Mutating a minibinder against a phage head-tail connector protein

The target is the phage gp6-like head-tail connector protein from Mycoplasmatota.

Target sequence: MENYSQQAYWLYSLKLNLAITDNERDAELIELIDIAHINIWTQFYELKLENDAIPSSHPWAFDNITKRATLHLAATYFMNPDINMQGSNVIDNRMIYRILGGRVKYA

Starting binder sequence: SEPINIFFEIPASKDKEKTKEKAIKKLEEVVDEKLKDYPDVKDDIFEWIKEKAEELISKLFSTGKPIVEVETDDVSVLLADGKLFVDANVVV

Computed backbone of the complex, before any changes:
């Protein structure tokens, strides 16, 4: 995410969701948002990156549906930082599919 | 039809009406640019977003919280760190 205004908007929205009131972990949260955004794009939408980035011209790139899915996934990553616990602590993607709705087919 | 995202930020103040005025002025600029190829609907879309944004900004200021987001299905407004973010999604 290269647009500072858009990055700040999503960061503040994520911090509100997580009840975080300080700025000490902003860089970590931004990184999680970026990872989650790419995963929504490539894994859920199954769309390609252009020049290693999400194409900002696509109508889904930064709309509220993509934002909500991305922030939900980023919050999940924040709450589950140890991926090695996946066998005992499986990430449930059902909420992501519910948010994305008709943009994706549920497999 | 074509979905279009309209997004911007402005500096916000404690003066709700001044903040609304700045937001609507910026909205007009962004709508003029984003919908330049749709002149027949541009003014109707501007007025619709303006009405939604003014309502949401009023709700924001009524909460008194330092970070707050209020939204409808089509428009979201977030106040944080002295900045107001406006995000509107429309279908043309």
């Amino acid at each position: 995410m290269e647009n500072y205004s858009q990055q700040a908007y999503w960061l503040y929205s994520l911090k509100l969701n997580l009840a975080i009131t300080d700025n000490e972990r902003d860089a970590e949260l931004i990184e999680l948002i970026d990872i989650a955004h790419i995963n929504i794009w490539t894994q859920f939408y199954e769309l390609k990156l252009e020049n290693d980035a999400i194409p900002s011209s696509h109508p889904w790139a930064f709309d509220n549906i993509t934002k909500r899915a991305t922030l939900h996934l980023a919050a999940t990553y924040f709450m589950n930082p140890d991926i090695n616990m996946q066998g005992s602590n499986v990430i449930d993607n059902r909420m992501i599919y519910r948010i994305l709705g008709g943009r994706v087919k549920y497999a | 039809s074509e979905p279009i995202n309209i997004f911007f930020e402005i500096p916000a103040s404690k003066d709700k009406e001044k903040t609304k005025e700045k937001a609507i002025k910026k909205l007009e600029e962004v709508v003029d640019e984003k919908l330049k190829d749709y002149p027949d609907v541009k003014d109707d879309i501007f007025e619709w977003i303006k009405e939604k944004a003014e309502e949401l900004i009023s709700k924001l200021f009524s909460t008194g919280k330092p970070i707050v987001e209020v939204e409808t299905d089509d428009v979201s407004v977030l106040l944080a760190d002295g900045k107001l973010f406006v995000d509107a999604n429309v279908v043309v």

All structures and binding changes described here are computed predictions, not laboratory observations.

The first step makes four mutations in the binder: P to L at position 3, F to H at 7, E to D at 69 and A to L at 80. The variant scores far below the starting design, which remains the baseline. In that design, F7 rests against the target's S5, Q6 and Y9, and E69 forms a hydrogen bond with target S13 and a salt bridge with K67. P3 meets target P59, and A80 meets Y12. The variant cannot be placed reliably, so its contacts are unknown. A more polar ring at 7 or a shorter acid at 69 could be responsible.

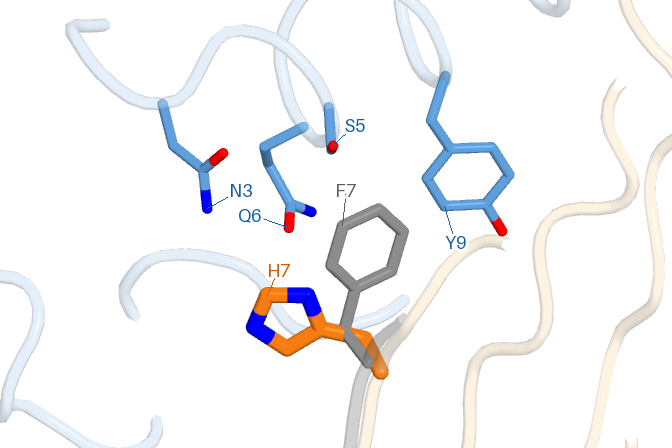
F to H at position 7, overlaid on the earlier design's pose near target S5, Q6 and Y9, with the old side chain gray, the new one orange and target residues blue. Only one of the repeated predictions is pictured each time, with dashes for its possible hydrogen bonds; the text follows the consensus of the predictions, so the two can differ.

Step 2 changes D to N at binder position 81. This is predicted to boost binding greatly, and the variant becomes the baseline. Both residues lie against target Y12 and hydrogen-bond to it from a loop. The mutation removes a negative charge while keeping nearly the same shape, but the unchanged contacts do not explain the gain.

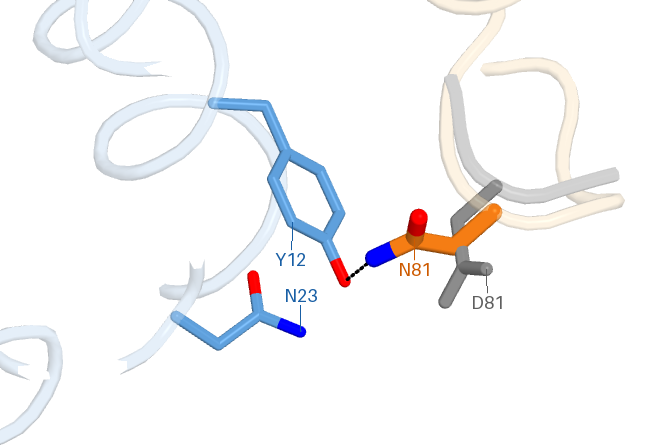
D to N at position 81, with target Y12 and N23.

Step 3 changes L to V at binder position 78. The mutation is predicted to be strongly deleterious and is dropped. L78 extends from the third strand to Y9, Y12 and S13 on a target helix, whereas the valine variant has no dependable pose. Valine is also hydrophobic, but it is shorter and branches closer to the backbone, so this site probably needs leucine's particular shape.

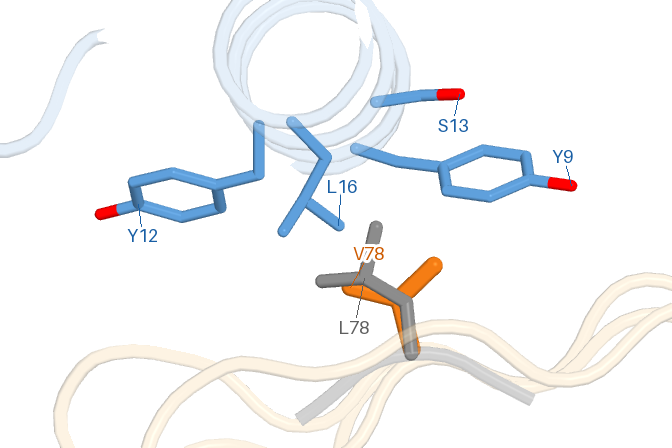
L to V at position 78, with target Y9, Y12, S13 and L16.

Step 4 combines F to T at position 7, E to L at 9, F to I at 85 and D to A at 87. The result is far inferior by the score, and the baseline stands. The binder's F85 normally covers target S5, A8, Y9 and Y12, while its E9 and D87 hydrogen-bond to target S5 and Y9, respectively. The model cannot settle on a complex, plausibly because both aromatic rings and both polar groups disappear together.

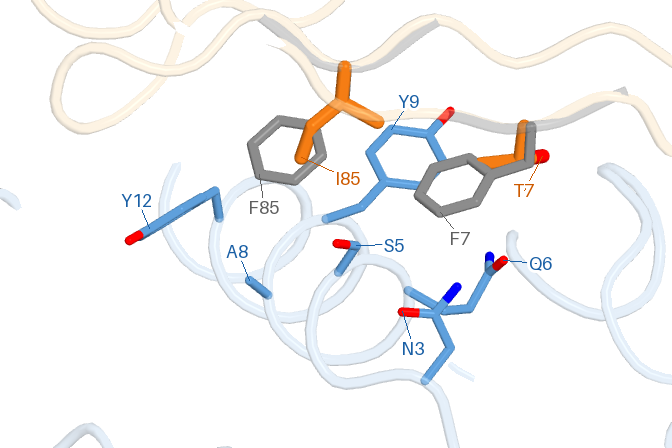
F to T at position 7 and F to I at 85, overlaid on the earlier pose near target S5, Y9 and Y12.

In step 5 the mutations are E to S at position 9, V to I at 68, E to A at 69 and A to V at 80. Together they are predicted to be very harmful, and none is kept. The binding geometry becomes uncertain. Binder V68 only grazes target L16, so a likelier cause is A69, which can neither hydrogen-bond to target S13 through its side chain nor pair with K67. The other mutations may also contribute.

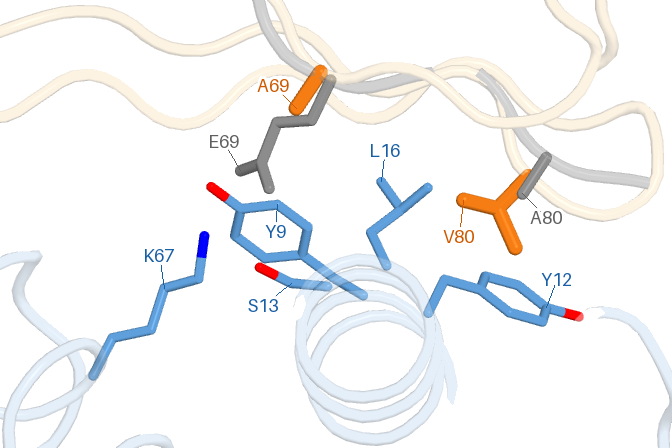
E to A at position 69 and A to V at 80, overlaid on the earlier pose near target Y12, S13 and K67.

Step 6 introduces F to N at position 7, E to R at 9, L to M at 78 and A to T at 80. It scores far below the baseline and is discarded. No trustworthy pose emerges. Asparagine offers much less surface to target Y9 than phenylalanine does, arginine reverses the charge beside target S5, and flexible methionine may fill leucine's place less snugly.

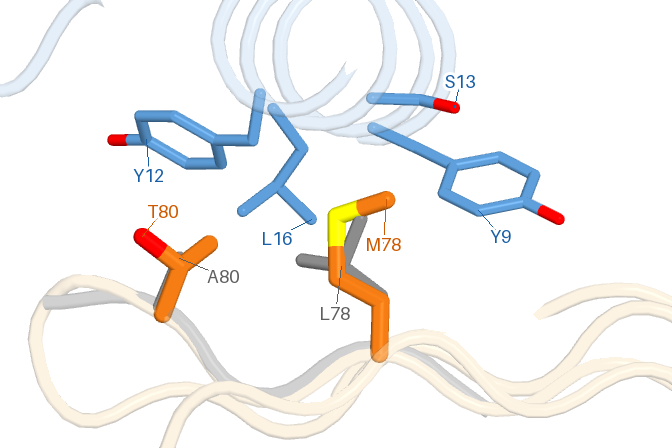
L to M at position 78 and A to T at 80, overlaid on the earlier pose near target Y9, Y12, S13 and L16.

Step 7 tries E to P at position 9, K to N at 18, L to I at 78 and N to E at 89. The set is predicted to diminish binding sharply, so the baseline holds. Binder K18 has no lasting contact with the target, but the other mutations suggest reasons why the pose is unresolved. Proline tends to disrupt a strand, isoleucine branches early as valine does, and E89 would put an acid where N89 meets target D63 and N64.

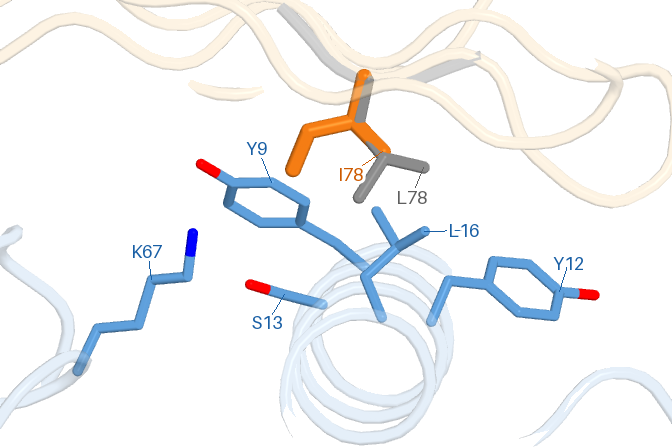
L to I at position 78, overlaid on the earlier pose near target Y9, Y12 and S13.

Step 8 brings L to Q at position 78, N to G at 81, F to S at 85 and N to V at 89. The prediction is highly deleterious, and the variant is set aside. Binder L78, N81 and F85 all touch target Y12 in the baseline. Polar or tiny replacements would strip much of the cover from that ring, which may be why no convincing complex is found.

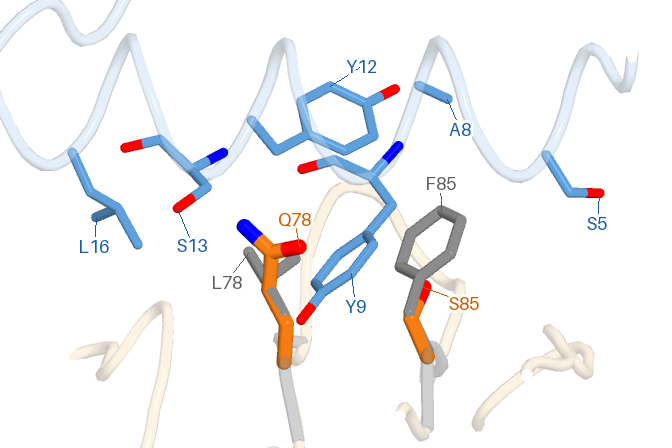
L to Q at position 78 and F to S at 85, overlaid on the earlier pose near target A8, Y9 and Y12.

Step 9 changes D to E at position 43, I to Q at 67, V to G at 68 and A to V at 80. This variant is far inferior by the score and is not adopted. Binder position 43 stays clear of the target, Q67 and G68 keep their predecessors' contacts with target L16, and V80 still meets Y12. Elsewhere, binder E71 gains a salt bridge with target K67, but N81 no longer nestles against Y12 and F85 loses A8. The bulkier valine may displace its neighbors, or glycine may loosen the second strand. Either way, a new salt bridge does not guarantee a better design.

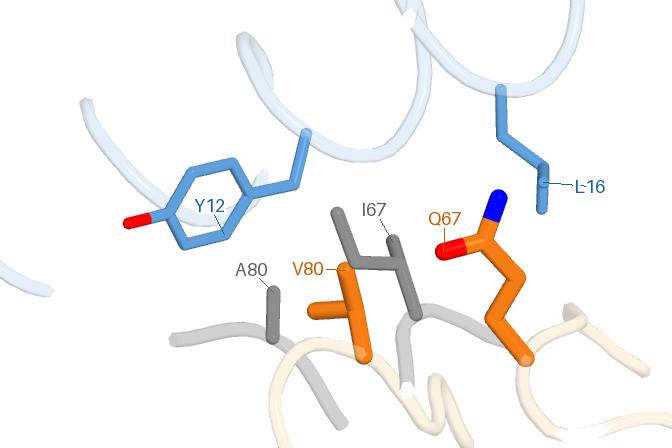
A to V at position 80 and I to Q at 67, with target Y12 and L16.

Step 10 combines F to H at position 7, K to S at 36, E to I at 69 and N to D at 81. The combination is predicted to be very harmful and goes no further. Binder K36 makes no persistent target contact. The variant's placement is unreliable, perhaps because it replaces the phenyl ring beside target Y9, removes the partner of target K67 and undoes step 2.

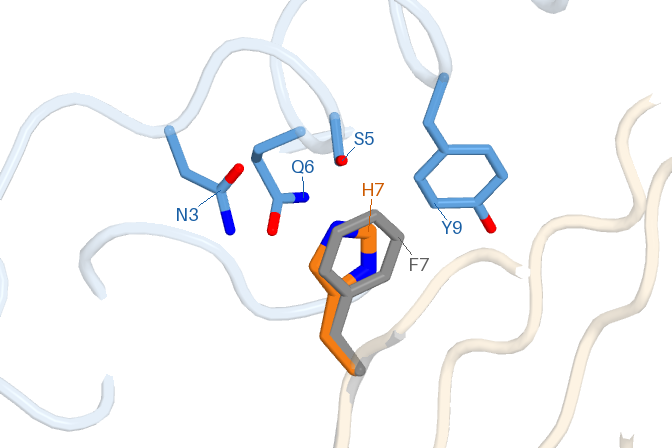
F to H at position 7, overlaid on the earlier pose near target S5, Q6 and Y9.

Step 11 makes N to L at position 5, F to L at 7, E to L at 69 and N to G at 89. Predicted binding diminishes greatly, leaving the baseline unchanged. Binder N5 only brushes target F62, but the other mutations give up a flat ring, a salt bridge and the side chain beside target D63 and N64. With no clear pose, leucine's hydrophobicity appears to be poor compensation.

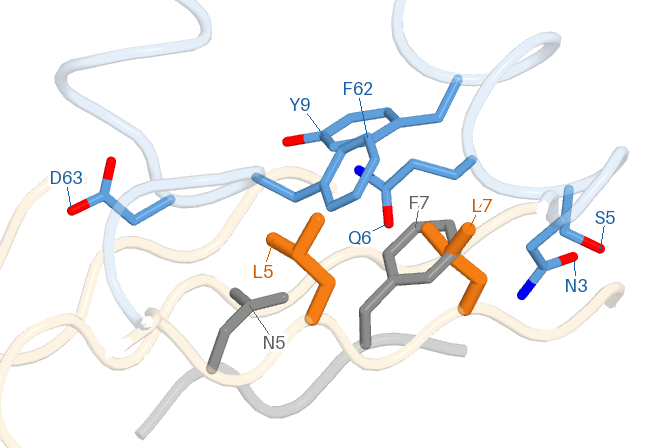
F to L at position 7 and N to L at 5, overlaid on the earlier pose near target Y9, F62 and D63.

Step 12 makes P to L at position 3, I to V at 10, W to F at 48 and L to I at 60. The set is predicted to be beneficial, and all four mutations enter the baseline. Binder P3 touched target P59, and the longer L3 reaches D63 as well. The other three positions have no sustained target contact before or after. Wider coverage of the target's loop is a reasonable explanation, though changes within the binder's fold could matter too. L3 also appeared in step 1, so a poor combination need not condemn each of its members.

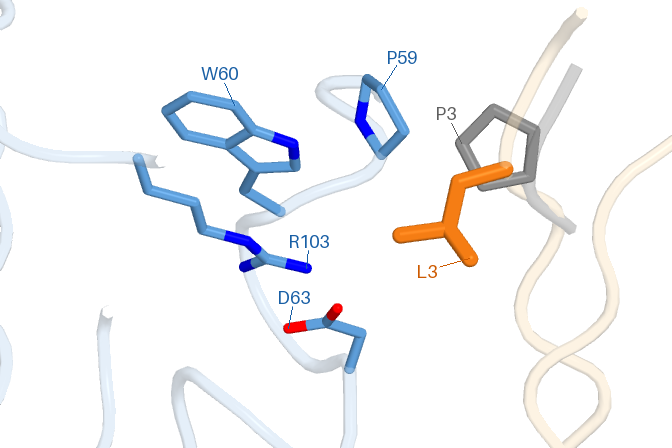
P to L at position 3, with target P59, W60 and D63.

Step 13 tries L to D at position 3, A to Y at 80, N to Y at 81 and N to K at 89. The variant scores below the baseline and is not retained. Binder D3 only skims target P59 and W60, and Y81 gives up Y12 for a faint touch on T21. K89 forms a salt bridge with target D63, but loses the hydrogen bond to N64's backbone and sits near the positive R103. New hydrogen bonds link binder Y80 to target K15, N5 to the backbone of P59, and K83 to Y12. These apparently fail to offset the lost contacts and the charge repulsion.

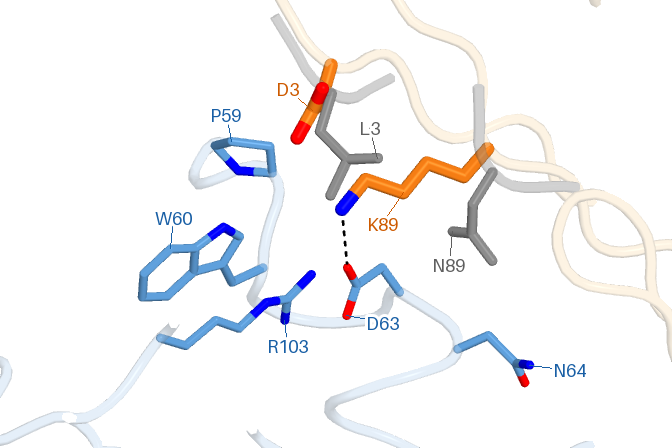
N to K at position 89 and L to D at 3, with target P59, D63, N64 and R103.

Step 14 introduces E to P at position 2, I to M at 67, S to T at 76 and N to D at 81. It is superior by the score and becomes the baseline. Binder I67 touched target L16, while M67 spans both L16 and Y12, and L78 now reaches L16 too. Position 2 stays off the interface, and position 76 makes only glancing contacts. Fuller hydrophobic coverage may explain the gain. D81 keeps the same contacts with target Y12, and its return shows that asparagine is not required in this setting.

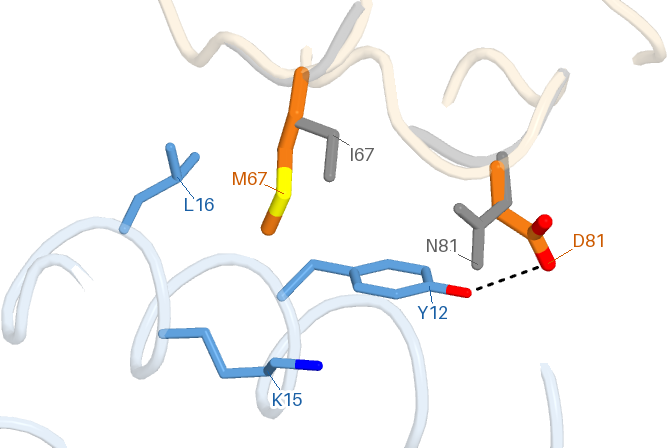
I to M at position 67 and N to D at 81, with target Y12, K15 and L16.

Step 15 changes L to F at position 3, F to H at 7, E to D at 9 and E to P at 71. These mutations are predicted to be strongly deleterious and are rejected. The model finds no reliable arrangement. Histidine again replaces the ring against target S5, Q6 and Y9, and D9 may be too short to reach S5. Binder E71 hardly meets target R68, but proline there could distort the second strand.

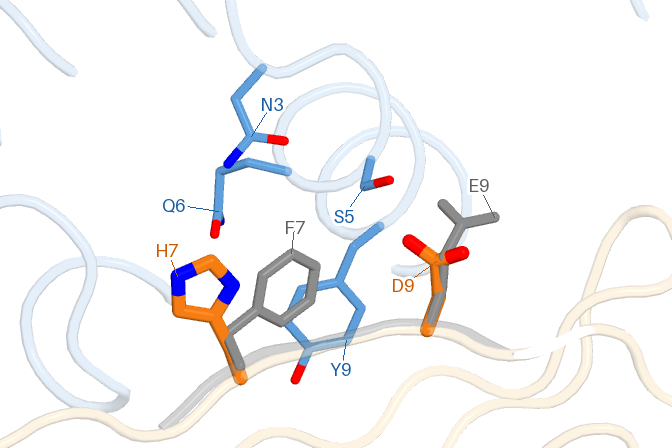
F to H at position 7 and E to D at 9, overlaid on the earlier pose near target S5, Q6 and Y9.

Step 16 combines N to L at position 5, E to L at 71, A to L at 80 and D to S at 81. The design scores far below the baseline, which is kept. Binder N5 now lies against target D63, an acid unlikely to welcome leucine. Beside target Y12, L80 adds bulk and S81 shortens the hydrogen-bonding side chain. The pose is too uncertain to tell which matters.

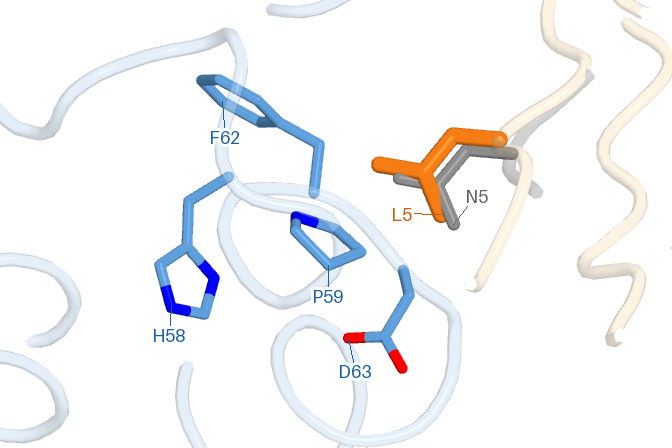
N to L at position 5, overlaid on the earlier pose near target P59, F62 and D63.

Step 17 makes V to L at position 68, L to F at 78, F to Y at 85 and D to G at 87. The predicted effect is very harmful, and the baseline stays. No well-defined complex results. Larger side chains at 78 and 85 may crowd target Y9 and Y12, while glycine removes D87's hydrogen bond to Y9 and may weaken the binder's fourth strand.

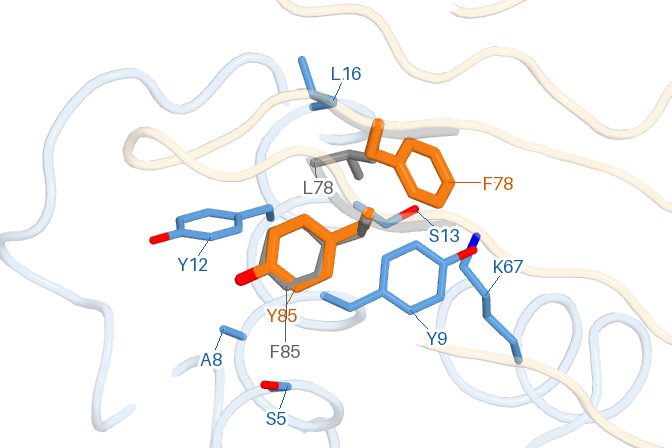
L to F at position 78 and F to Y at 85, overlaid on the earlier pose near target Y9, Y12 and L16.

The best design is the one from step 14, which scores far above the start and has a confidently predicted interface. It carries P2, L3, V10, F48, I60, M67 and T76, with position 81 back at its original aspartate.

Final binder sequence: SPLINIFFEVPASKDKEKTKEKAIKKLEEVVDEKLKDYPDVKDDIFEFIKEKAEELISKIFSTGKPMVEVETDDVTVLLADGKLFVDANVVV

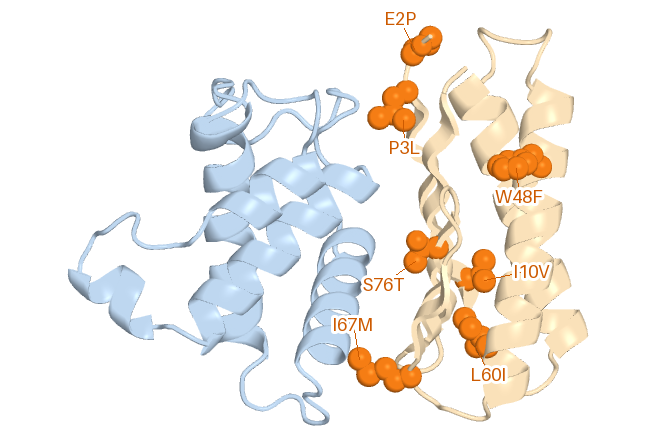
The final complex, with the target pale blue, the binder pale orange and side chains that differ from the start as orange spheres.

The predictions favor a binder whose sheet covers the target's helical face from S5 to L16, especially Y9 and Y12. That means phenylalanine at binder positions 7 and 85, leucine at 78 and a small alanine at 80. The evidence is most direct for L78, since the others were changed only in groups. At the edges, the favored design uses L3 to reach target P59 and D63, and M67 to span target Y12 and L16.

The predictions also favor keeping the binder's polar partners: E9 for target S5, E69 for S13 and K67, D87 for Y9, aspartate or asparagine at 81 for Y12, and neutral N89 beside D63 and N64. They argue against reshaping the central hydrophobic side chains, enlarging position 80, putting proline or glycine into the interface strands, and trading close-fitting contacts for extra salt bridges or hydrogen bonds.